Designing a nanobody against an Actinophytocola polyketide cyclase family protein

Target sequence: MRVIHTETEIHAAPAAVWAVLIDFAAYPEWNPFITDAEGKLAVGETLTLRMLLGGEKEQTFTPEVRSVRENAELRWLGALRWSWLFSGEHRFALSTVGDGTRLEQSEVFRGVLVPLLRTTIDQTERDFRTLNAALKERVESA

Starting nanobody sequence: QVQLVETGGGLVQPGGSLRLSCTASGFITNPLVDTWYRQAPGKQRELVAVIAVADGRTNYTDSVRGRFTISRDNTKNMVYLQMNSLKPEDTAVYYCNVGDSPSWGQGTQVTVSS

Computed backbone of the complex, before any changes:
């Protein structure tokens, strides 16, 4: 098991951050990591995400939505067909800090392949930071 | 949408060698690893070897470690399995998977018998 965790402070209320986060149709306009997102945002639904790893390699992932808590939390689980091989549970969490929002973006990686995929996991952590900065910019310039 | 073609199987004596090849065409989802599996008659399909696409790290099931080598050609998107010191217990149909394709190829039969 490996966990990556990033966070940033956004100078806007959680509802404003949430509105941008769940607007999948607008992702191509601002999101440098998840360049396209399709699917119904409801627990049990499968999304199709196009992700730009390291700013260079675009890959398609099909995770299952695990949590949608308005203004608070979005989680999805991506796994290989054999989930015991490798899975990643991706989480966005929003909480109030003063007049603003603390955004946490994290992922829990599980499975026997985790040691083989450390380069990919390290890059994912960097890509999370890139996404966080872009989300902050999008929300704060609205 | 991905099509997988396994080749290189055959009949070989114990101690022999074979090299399996996997050709993939079409759209590849979840491109983190390439894998080889095998399925003996009456048994479940089991993982044999795995290679990480990003940096080439490998792992193997214990029964083949030191005898089998998985590799890939990054320029041609091909995956290989070099099998040395073959044993009768290695007799199976071998299947590749590129990325995490939901489709399987026909597989390639490896038979090790005297």

The target is a polyketide cyclase/dehydrase/lipid transport protein from Actinophytocola, or possibly one domain of it. The site includes a strand running from E56 to F61, a helical stretch from L113 to Q123, and loop residues such as T62, L80, R81 and F86. The binder starts with CDR1 against the strand, CDR2 against the helical stretch and CDR3 against target L80 and R81.

All structures and binding effects here are computed, and none is measured. Residues are numbered sequentially along each chain, without an antibody numbering scheme. Each design is made from, and compared with, the best one so far, called the incumbent.

Is binding to the target worse or better with N30I/T58F?

Prediction: Worse. Binder N30, in CDR1, forms a backbone-to-backbone hydrogen bond with target T60, while binder T58, in CDR2, only grazes target L116. With both made hydrophobic, the binder cannot be placed reliably. A branched isoleucine may disturb the backbone pairing, but either edit could be responsible.

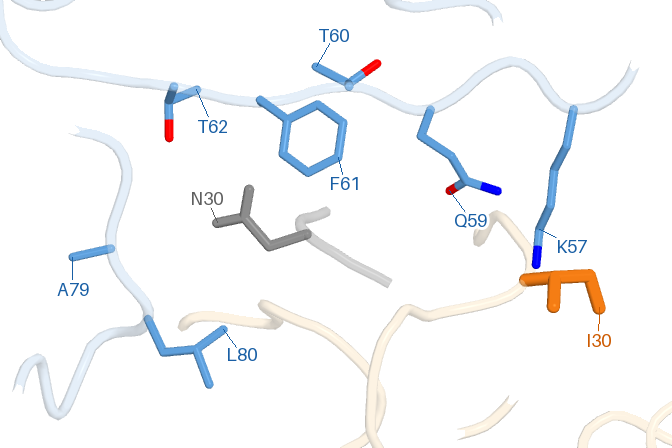
N30I is overlaid on the earlier pose near target Q59, T60, F61 and T62, with the old side chain gray, the new one orange and target residues blue. Only one of the repeated predictions is pictured each time, with dashes for its possible hydrogen bonds; the text counts only contacts that most of the models share.

Does the N30V/N59D variant outperform the incumbent at binding?

Prediction: No, it underperforms. Valine replaces the CDR1 asparagine that pairs with target T60, and a negative charge appears at binder position 59, a CDR2 site in faint contact with target L116. No dependable pose emerges. Position 30 is shared with the previous design, which makes it a suspect without isolating it.

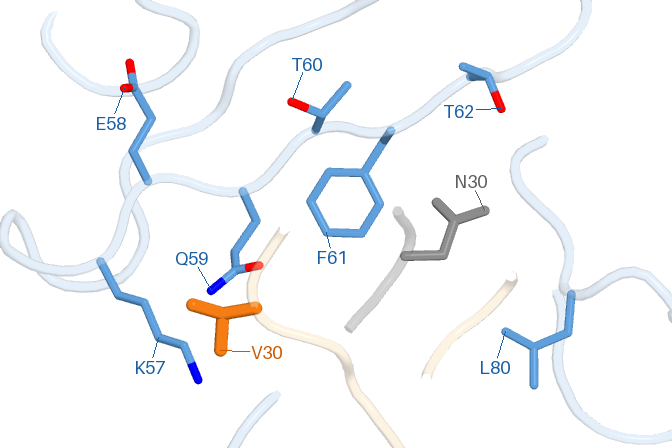
N30V is overlaid on the earlier pose near target Q59, T60, F61 and T62.

Could you assess whether V53D/D100Y makes this a better or a worse binder?

Prediction: A worse binder. In the incumbent, CDR3 residue D100 rests against target L80 and R81 and hydrogen-bonds to the R81 backbone, while CDR2 residue V53 just brushes target K57. Tyrosine may be too bulky for the aspartate's place, though the variant's position is uncertain and the new charge at 53 could also matter.

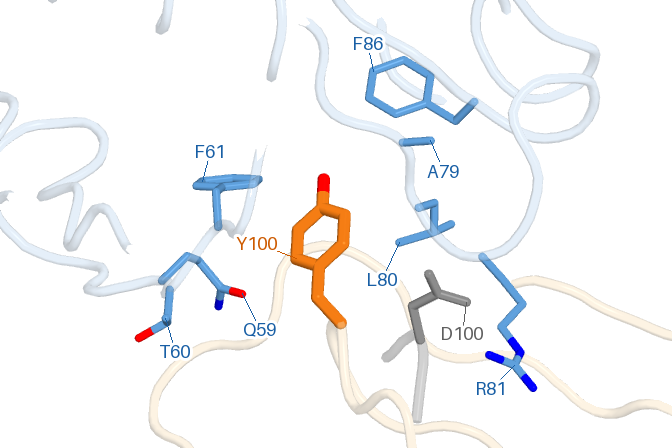
D100Y is shown with target A79, L80, R81 and F86.

If L32Q/D55A were adopted, would it be worth keeping for binding purposes?

Prediction: No, binding declines sharply. Binder L32, in CDR1, nestles against a hydrophobic patch of target F61, F86 and L117. Binder D55, in CDR2, touches target T119 and hydrogen-bonds to it. Glutamine brings a polar amide to the greasy patch, and an alanine side chain cannot hydrogen-bond, so either might explain why no credible pose remains.

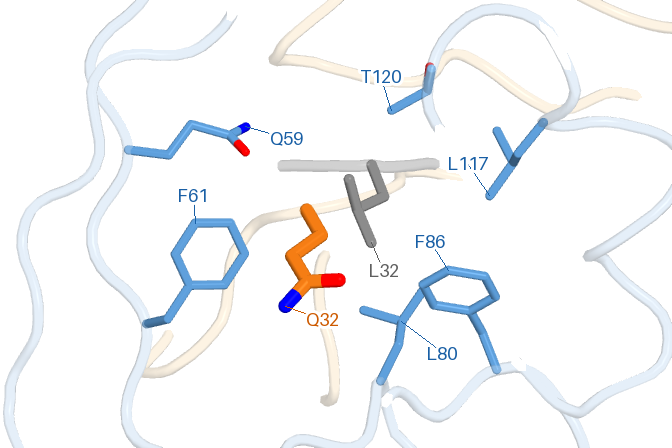
L32Q is shown with target F61, L80, F86 and L117.

Would you expect D55H to loosen this binder's hold on the target?

Prediction: Yes, it loosens greatly. Replacing the aspartate that bonds to target T119 is enough to leave the binder without a reliable pose. A compact carboxylate suits a threonine hydroxyl, and histidine's larger, mostly neutral ring probably fits poorly against this helical stretch.

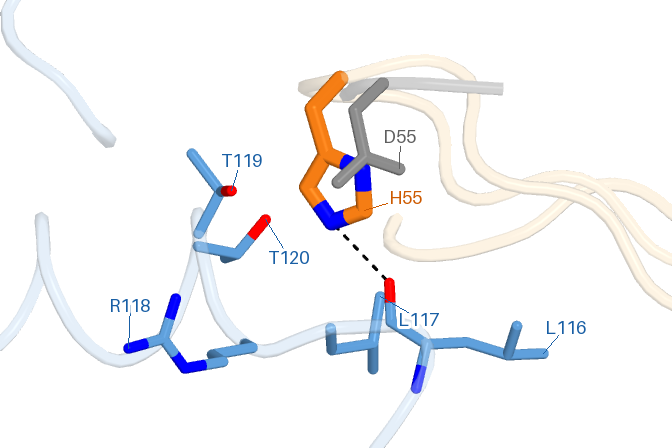
D55H is shown with target L116 through T120.

Is the D100T variant better, worse or the same as the incumbent for binding the target?

Prediction: About the same. Binder T100 still lies against target L80 but gives up the contact and hydrogen bond with R81. Binder F27, N30 and P31 also lose their contacts with target T60 and Q59. The aspartate therefore looks dispensable, although the contacts do not explain why these losses cost so little.

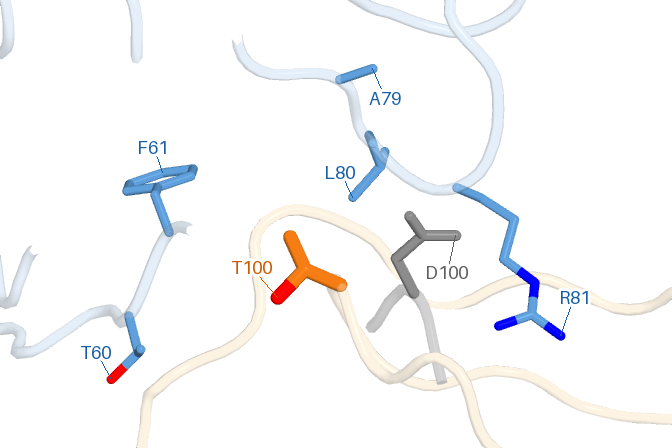
D100T is shown with target A79, L80 and R81.

Is binding worse or better with D55E?

Prediction: Neither; it is essentially unchanged. Glutamate keeps the charge and reaches farther, touching target L116, L117 and T119 and hydrogen-bonding to the backbone of R118 through T120 and to the T120 side chain. Meanwhile binder N30 trades its bond with target T60 for contacts with K57 and Q59, and binder F27 and P31 lose their strand contacts. The gains and losses may cancel.

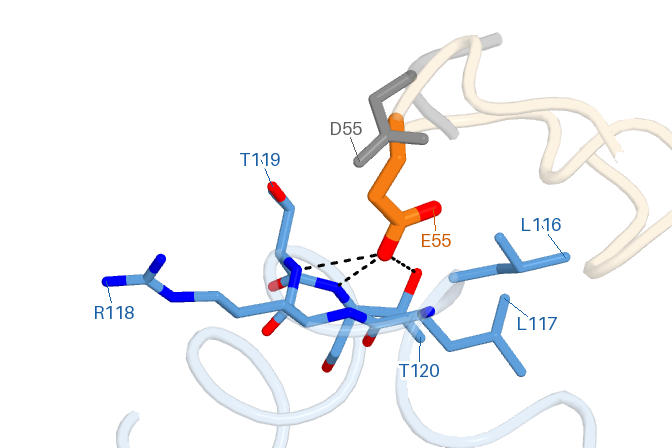
D55E is shown with target L116 through T120.

Does the S101Y variant outperform the incumbent at binding?

Prediction: No, they perform alike. Binder S101, in CDR3, hardly meets target R81. Tyrosine bonds to R81 through its own backbone, but its ring finds no packing partner, and binder F27, N30 and P31 lose their strand contacts. The starting design remains the incumbent.

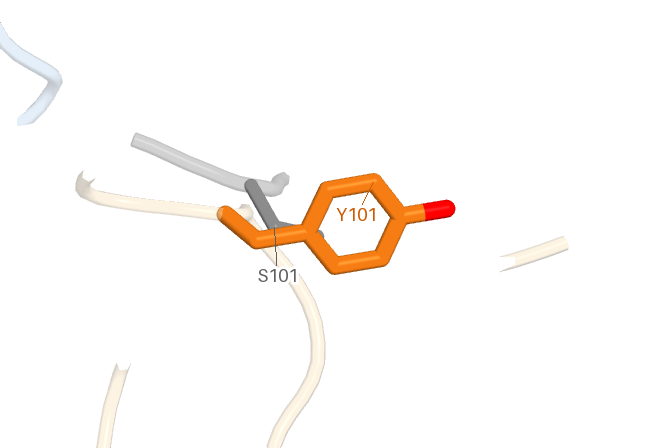
S101Y is shown with no target residue close enough to be drawn.

Would you judge that V53T turns this into a better or a worse binder?

Prediction: A better binder. Binder V53 only skims target K57, and threonine makes no steady target contact, so the contacts do not explain the gain. Threonine has nearly the shape of valine with a hydroxyl in place of a methyl, which may suit the polar surroundings of target K57 and Q59. V53T is carried forward in the new incumbent.

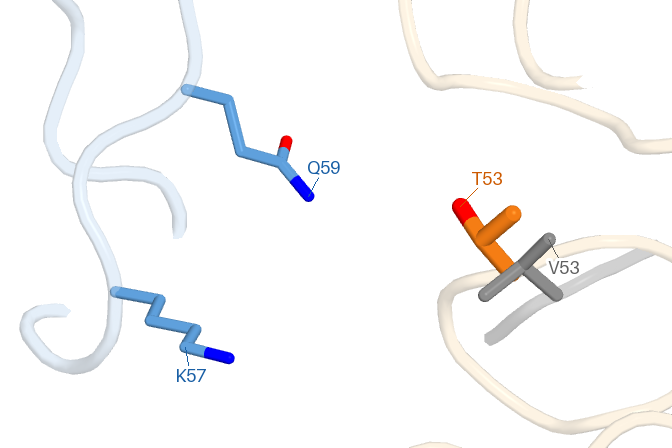
V53T is shown with target K57 and Q59.

If P31D/A54L were adopted, would it be worth keeping?

Prediction: Yes, binding improves with it. In CDR2, leucine settles against target T119 and T120, which alanine scarcely reaches. In CDR1, proline's packing with target Q59 and F61 gives way to a hydrogen bond from the D31 backbone to target Q59. Binder T29, N30 and T53 gain contacts with target T60, F61 and K57, respectively, while framework Y37 leaves target W82. Fuller packing and a resettled CDR1 may both contribute, and both edits join the incumbent.

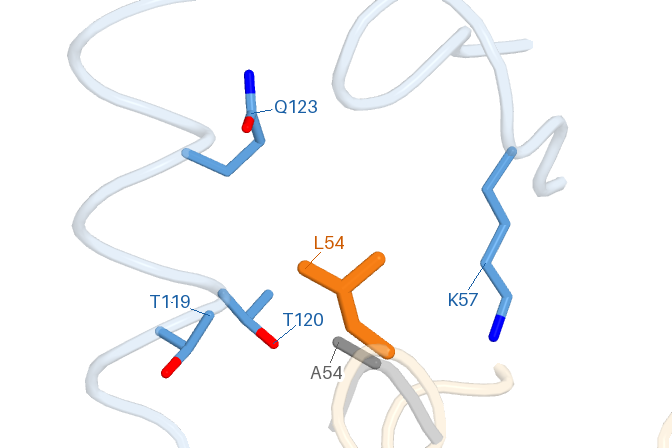
A54L is shown with target K57, T119, T120 and Q123.

Would you expect D31I/T53V to loosen the binder's hold?

Prediction: Yes, it loosens. Binder I31 keeps the backbone hydrogen bond to target Q59. Binder T53, however, now hydrogen-bonds to target K57 through both backbone and side chain, and valine leaves only glancing contact with target K57 and Q59. That agrees with the earlier preference for threonine, though removing the negative charge at 31, near a lysine, may also hurt.

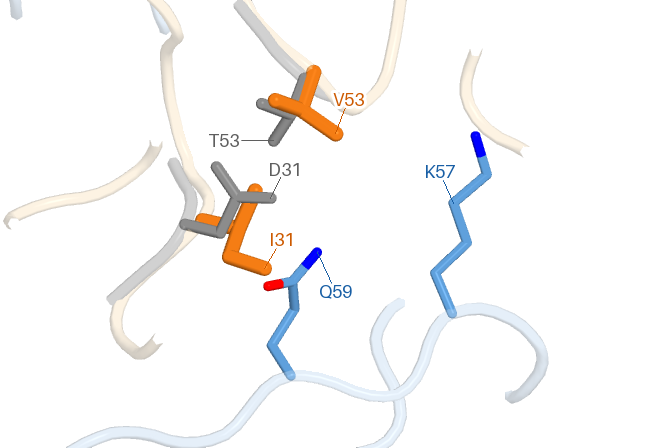
D31I and T53V are shown with target K57 and Q59.

Can you tell whether V33Y is better, worse or the same as the incumbent for binding?

Prediction: Worse. Binder V33, in CDR1, sits against target L113 and L117. Tyrosine keeps those partners and adds target L80 and L85, but binder P102 loses its backbone hydrogen bond to target R81. The large ring may crowd the neighboring CDR3 contact, so touching more of the target need not mean fitting it better.

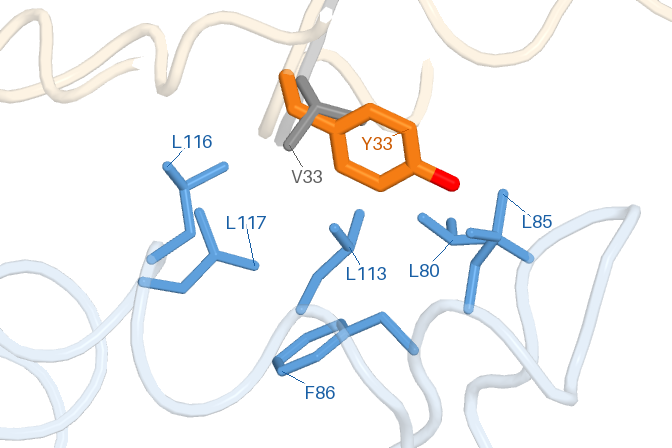
V33Y is shown with target L80, L85, L113 and L117.

Is binding to the target worse or better with N30T/A52M?

Prediction: Far worse. In this incumbent, binder N30 pairs with the backbone of target T60, touches F61 and hydrogen-bonds to the backbone and side chain of T62. Binder A52, in CDR2, lies against target L116. The variant has no trustworthy pose. Threonine may fail to reproduce the asparagine's bonds, methionine may overfill the alanine's space, or both.

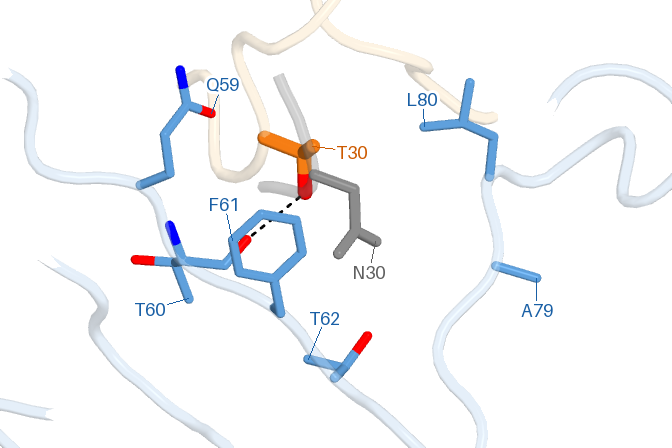
N30T is shown with target Q59, T60, F61 and T62.

Does the D55L/R57S variant outperform the incumbent at binding?

Prediction: No, it underperforms by a wide margin. Leucine cannot make the aspartate's hydrogen bond to target T119. Serine removes a CDR2 positive charge close to target R118, but also the long side chain that leans on target L116. The binder cannot be placed with confidence, and any relief of repulsion is apparently outweighed.

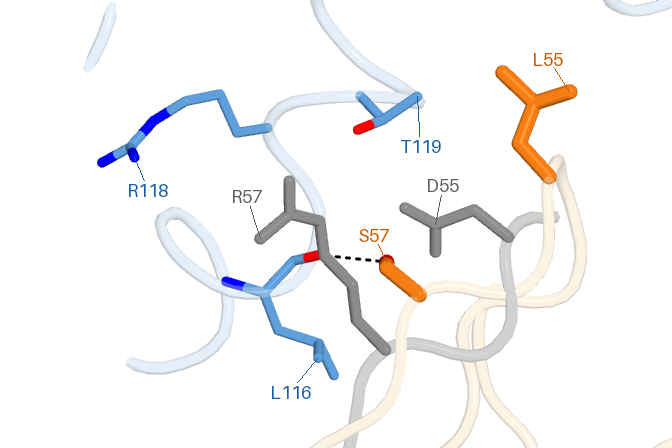
D55L and R57S are shown with target L116, R118 and T119.

Could you assess whether L54T/D55H makes a better or a worse binder?

Prediction: A much worse binder. The edits replace the leucine that covers target T119 and T120 and the aspartate that bonds to T119, and no reliable pose results. Histidine alone is very damaging in the starting design, so it may account for this result, leaving the effect of L54T unknown.

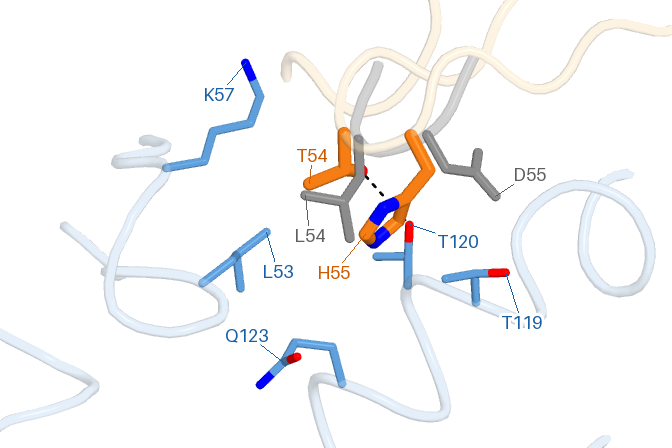
L54T and D55H are shown with target L53, K57, T119, T120 and Q123.

If N30D were adopted, would it be worth keeping for binding purposes?

Prediction: Not especially; binding barely changes. Aspartate closely matches asparagine in shape and preserves the backbone pairing with target T60, the contact with F61 and the hydrogen bonds to T62. Binder Y37 also regains target W82. Shape and hydrogen bonding seem to matter more here than charge. The incumbent keeps N30.

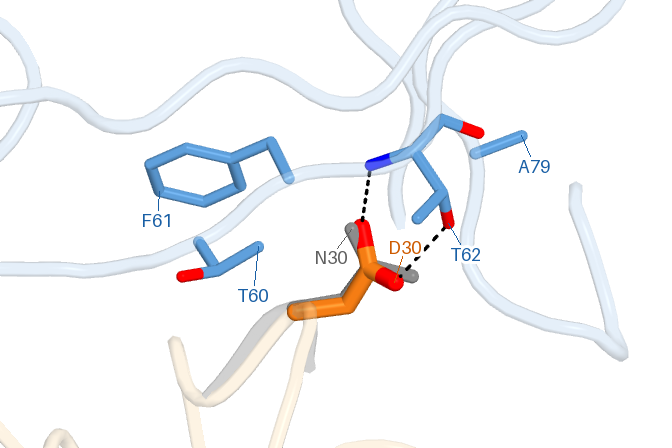
N30D is shown with target T60, F61, T62 and A79.

Would you expect L54F/D55G to loosen this binder's hold on the target?

Prediction: No, it tightens it. Binder F54 spans the strand and the helical stretch, contacting target L53, E56, K57, T119 and Q123, while its backbone hydrogen-bonds to target T120. Binder G55 only grazes target T119, giving up the aspartate's bond. Elsewhere, binder L32 and P102 gain packing with target L117 and R81, and binder R57 bonds to the backbone of target P115. Binder V33, V50 and A52 lose contact with target L117, L113 and L116, respectively. Glycine's flexibility may let the ring seat itself, but neither edit is tested alone. Both are carried forward.

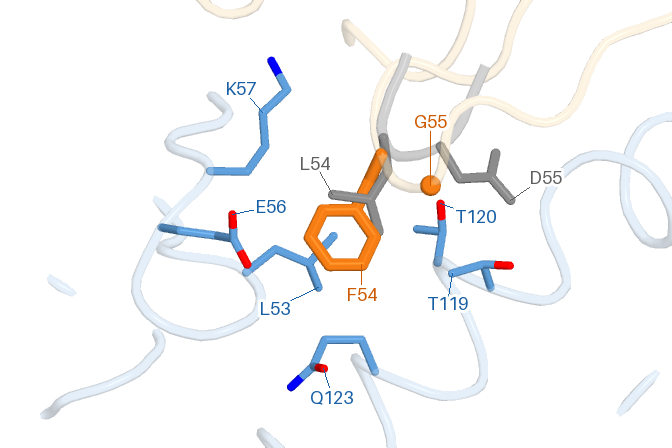
L54F and D55G are shown with target L53, E56, K57, T119, T120 and Q123.

Is the N30L/L32H variant better, worse or the same as the incumbent for binding the target?

Prediction: Far worse. Leucine at binder position 30 lacks the amide that bonds to target T62, and histidine at 32 presents a polar ring to target F61, F86 and L117. No convincing pose is found. Both edits plausibly mismatch their surroundings, but their effects cannot be separated.

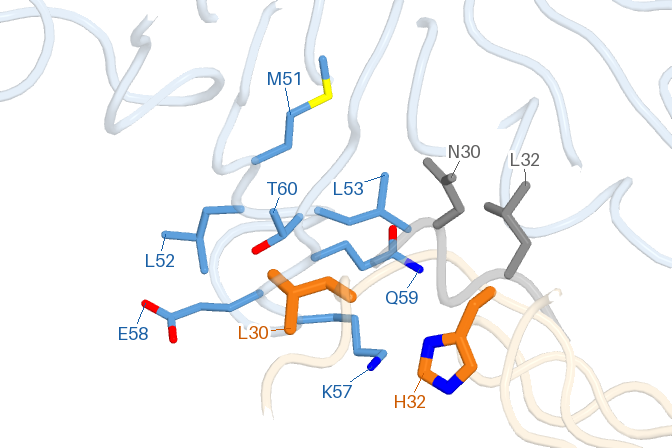
N30L and L32H are overlaid on the earlier pose near target L53, K57, E58, Q59 and T60.

The best design overall carries P31D/V53T/A54F/D55G relative to the start. It is predicted to bind far better than the starting nanobody, and its interface is modelled with confidence.

Final sequence: QVQLVETGGGLVQPGGSLRLSCTASGFITNDLVDTWYRQAPGKQRELVAVIATFGGRTNYTDSVRGRFTISRDNTKNMVYLQMNSLKPEDTAVYYCNVGDSPSWGQGTQVTVSS

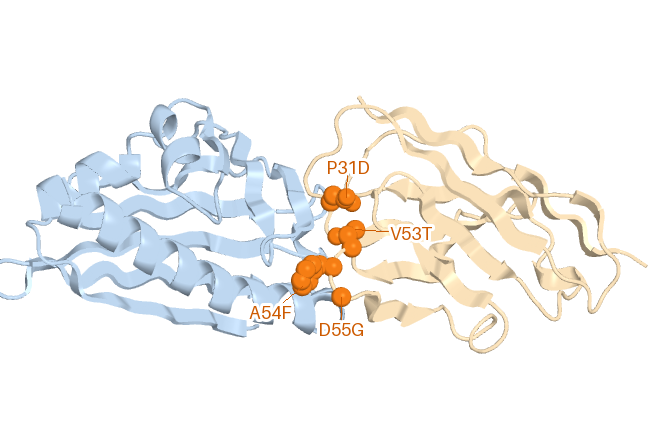
The whole final complex is shown with the target pale blue, the binder pale orange and the side chains that differ from the start as orange spheres.

Along the target's strand, the predictions favor short polar side chains on the binder. Asparagine or aspartate at 30 pairs with target T60 and bonds to T62. In the final model, binder D31 forms a salt bridge with target K57, binder T53 hydrogen-bonds to target Q59, and binder F27 and T29 add packing around target T60.

For the hydrophobic contacts, the predictions favor keeping binder L32 against target F61, F86 and L117, with a modest valine at 33 beside target L113. In CDR2 they favor phenylalanine at 54 together with glycine at 55, bridging strand and helix, while binder V50 and R57 cover target L116. With alanine at 54, either acidic residue serves at 55. CDR3 rests on target L80 and R81 and tolerates D100T or S101Y without gaining from them.

The clearest things to avoid are histidine at 55 and tyrosine at 33, each predicted to weaken binding on its own. Hydrophobic or beta-branched residues at 30, polar residues at 32 and leucine at 55 also look unfavorable, though that evidence comes only from paired edits.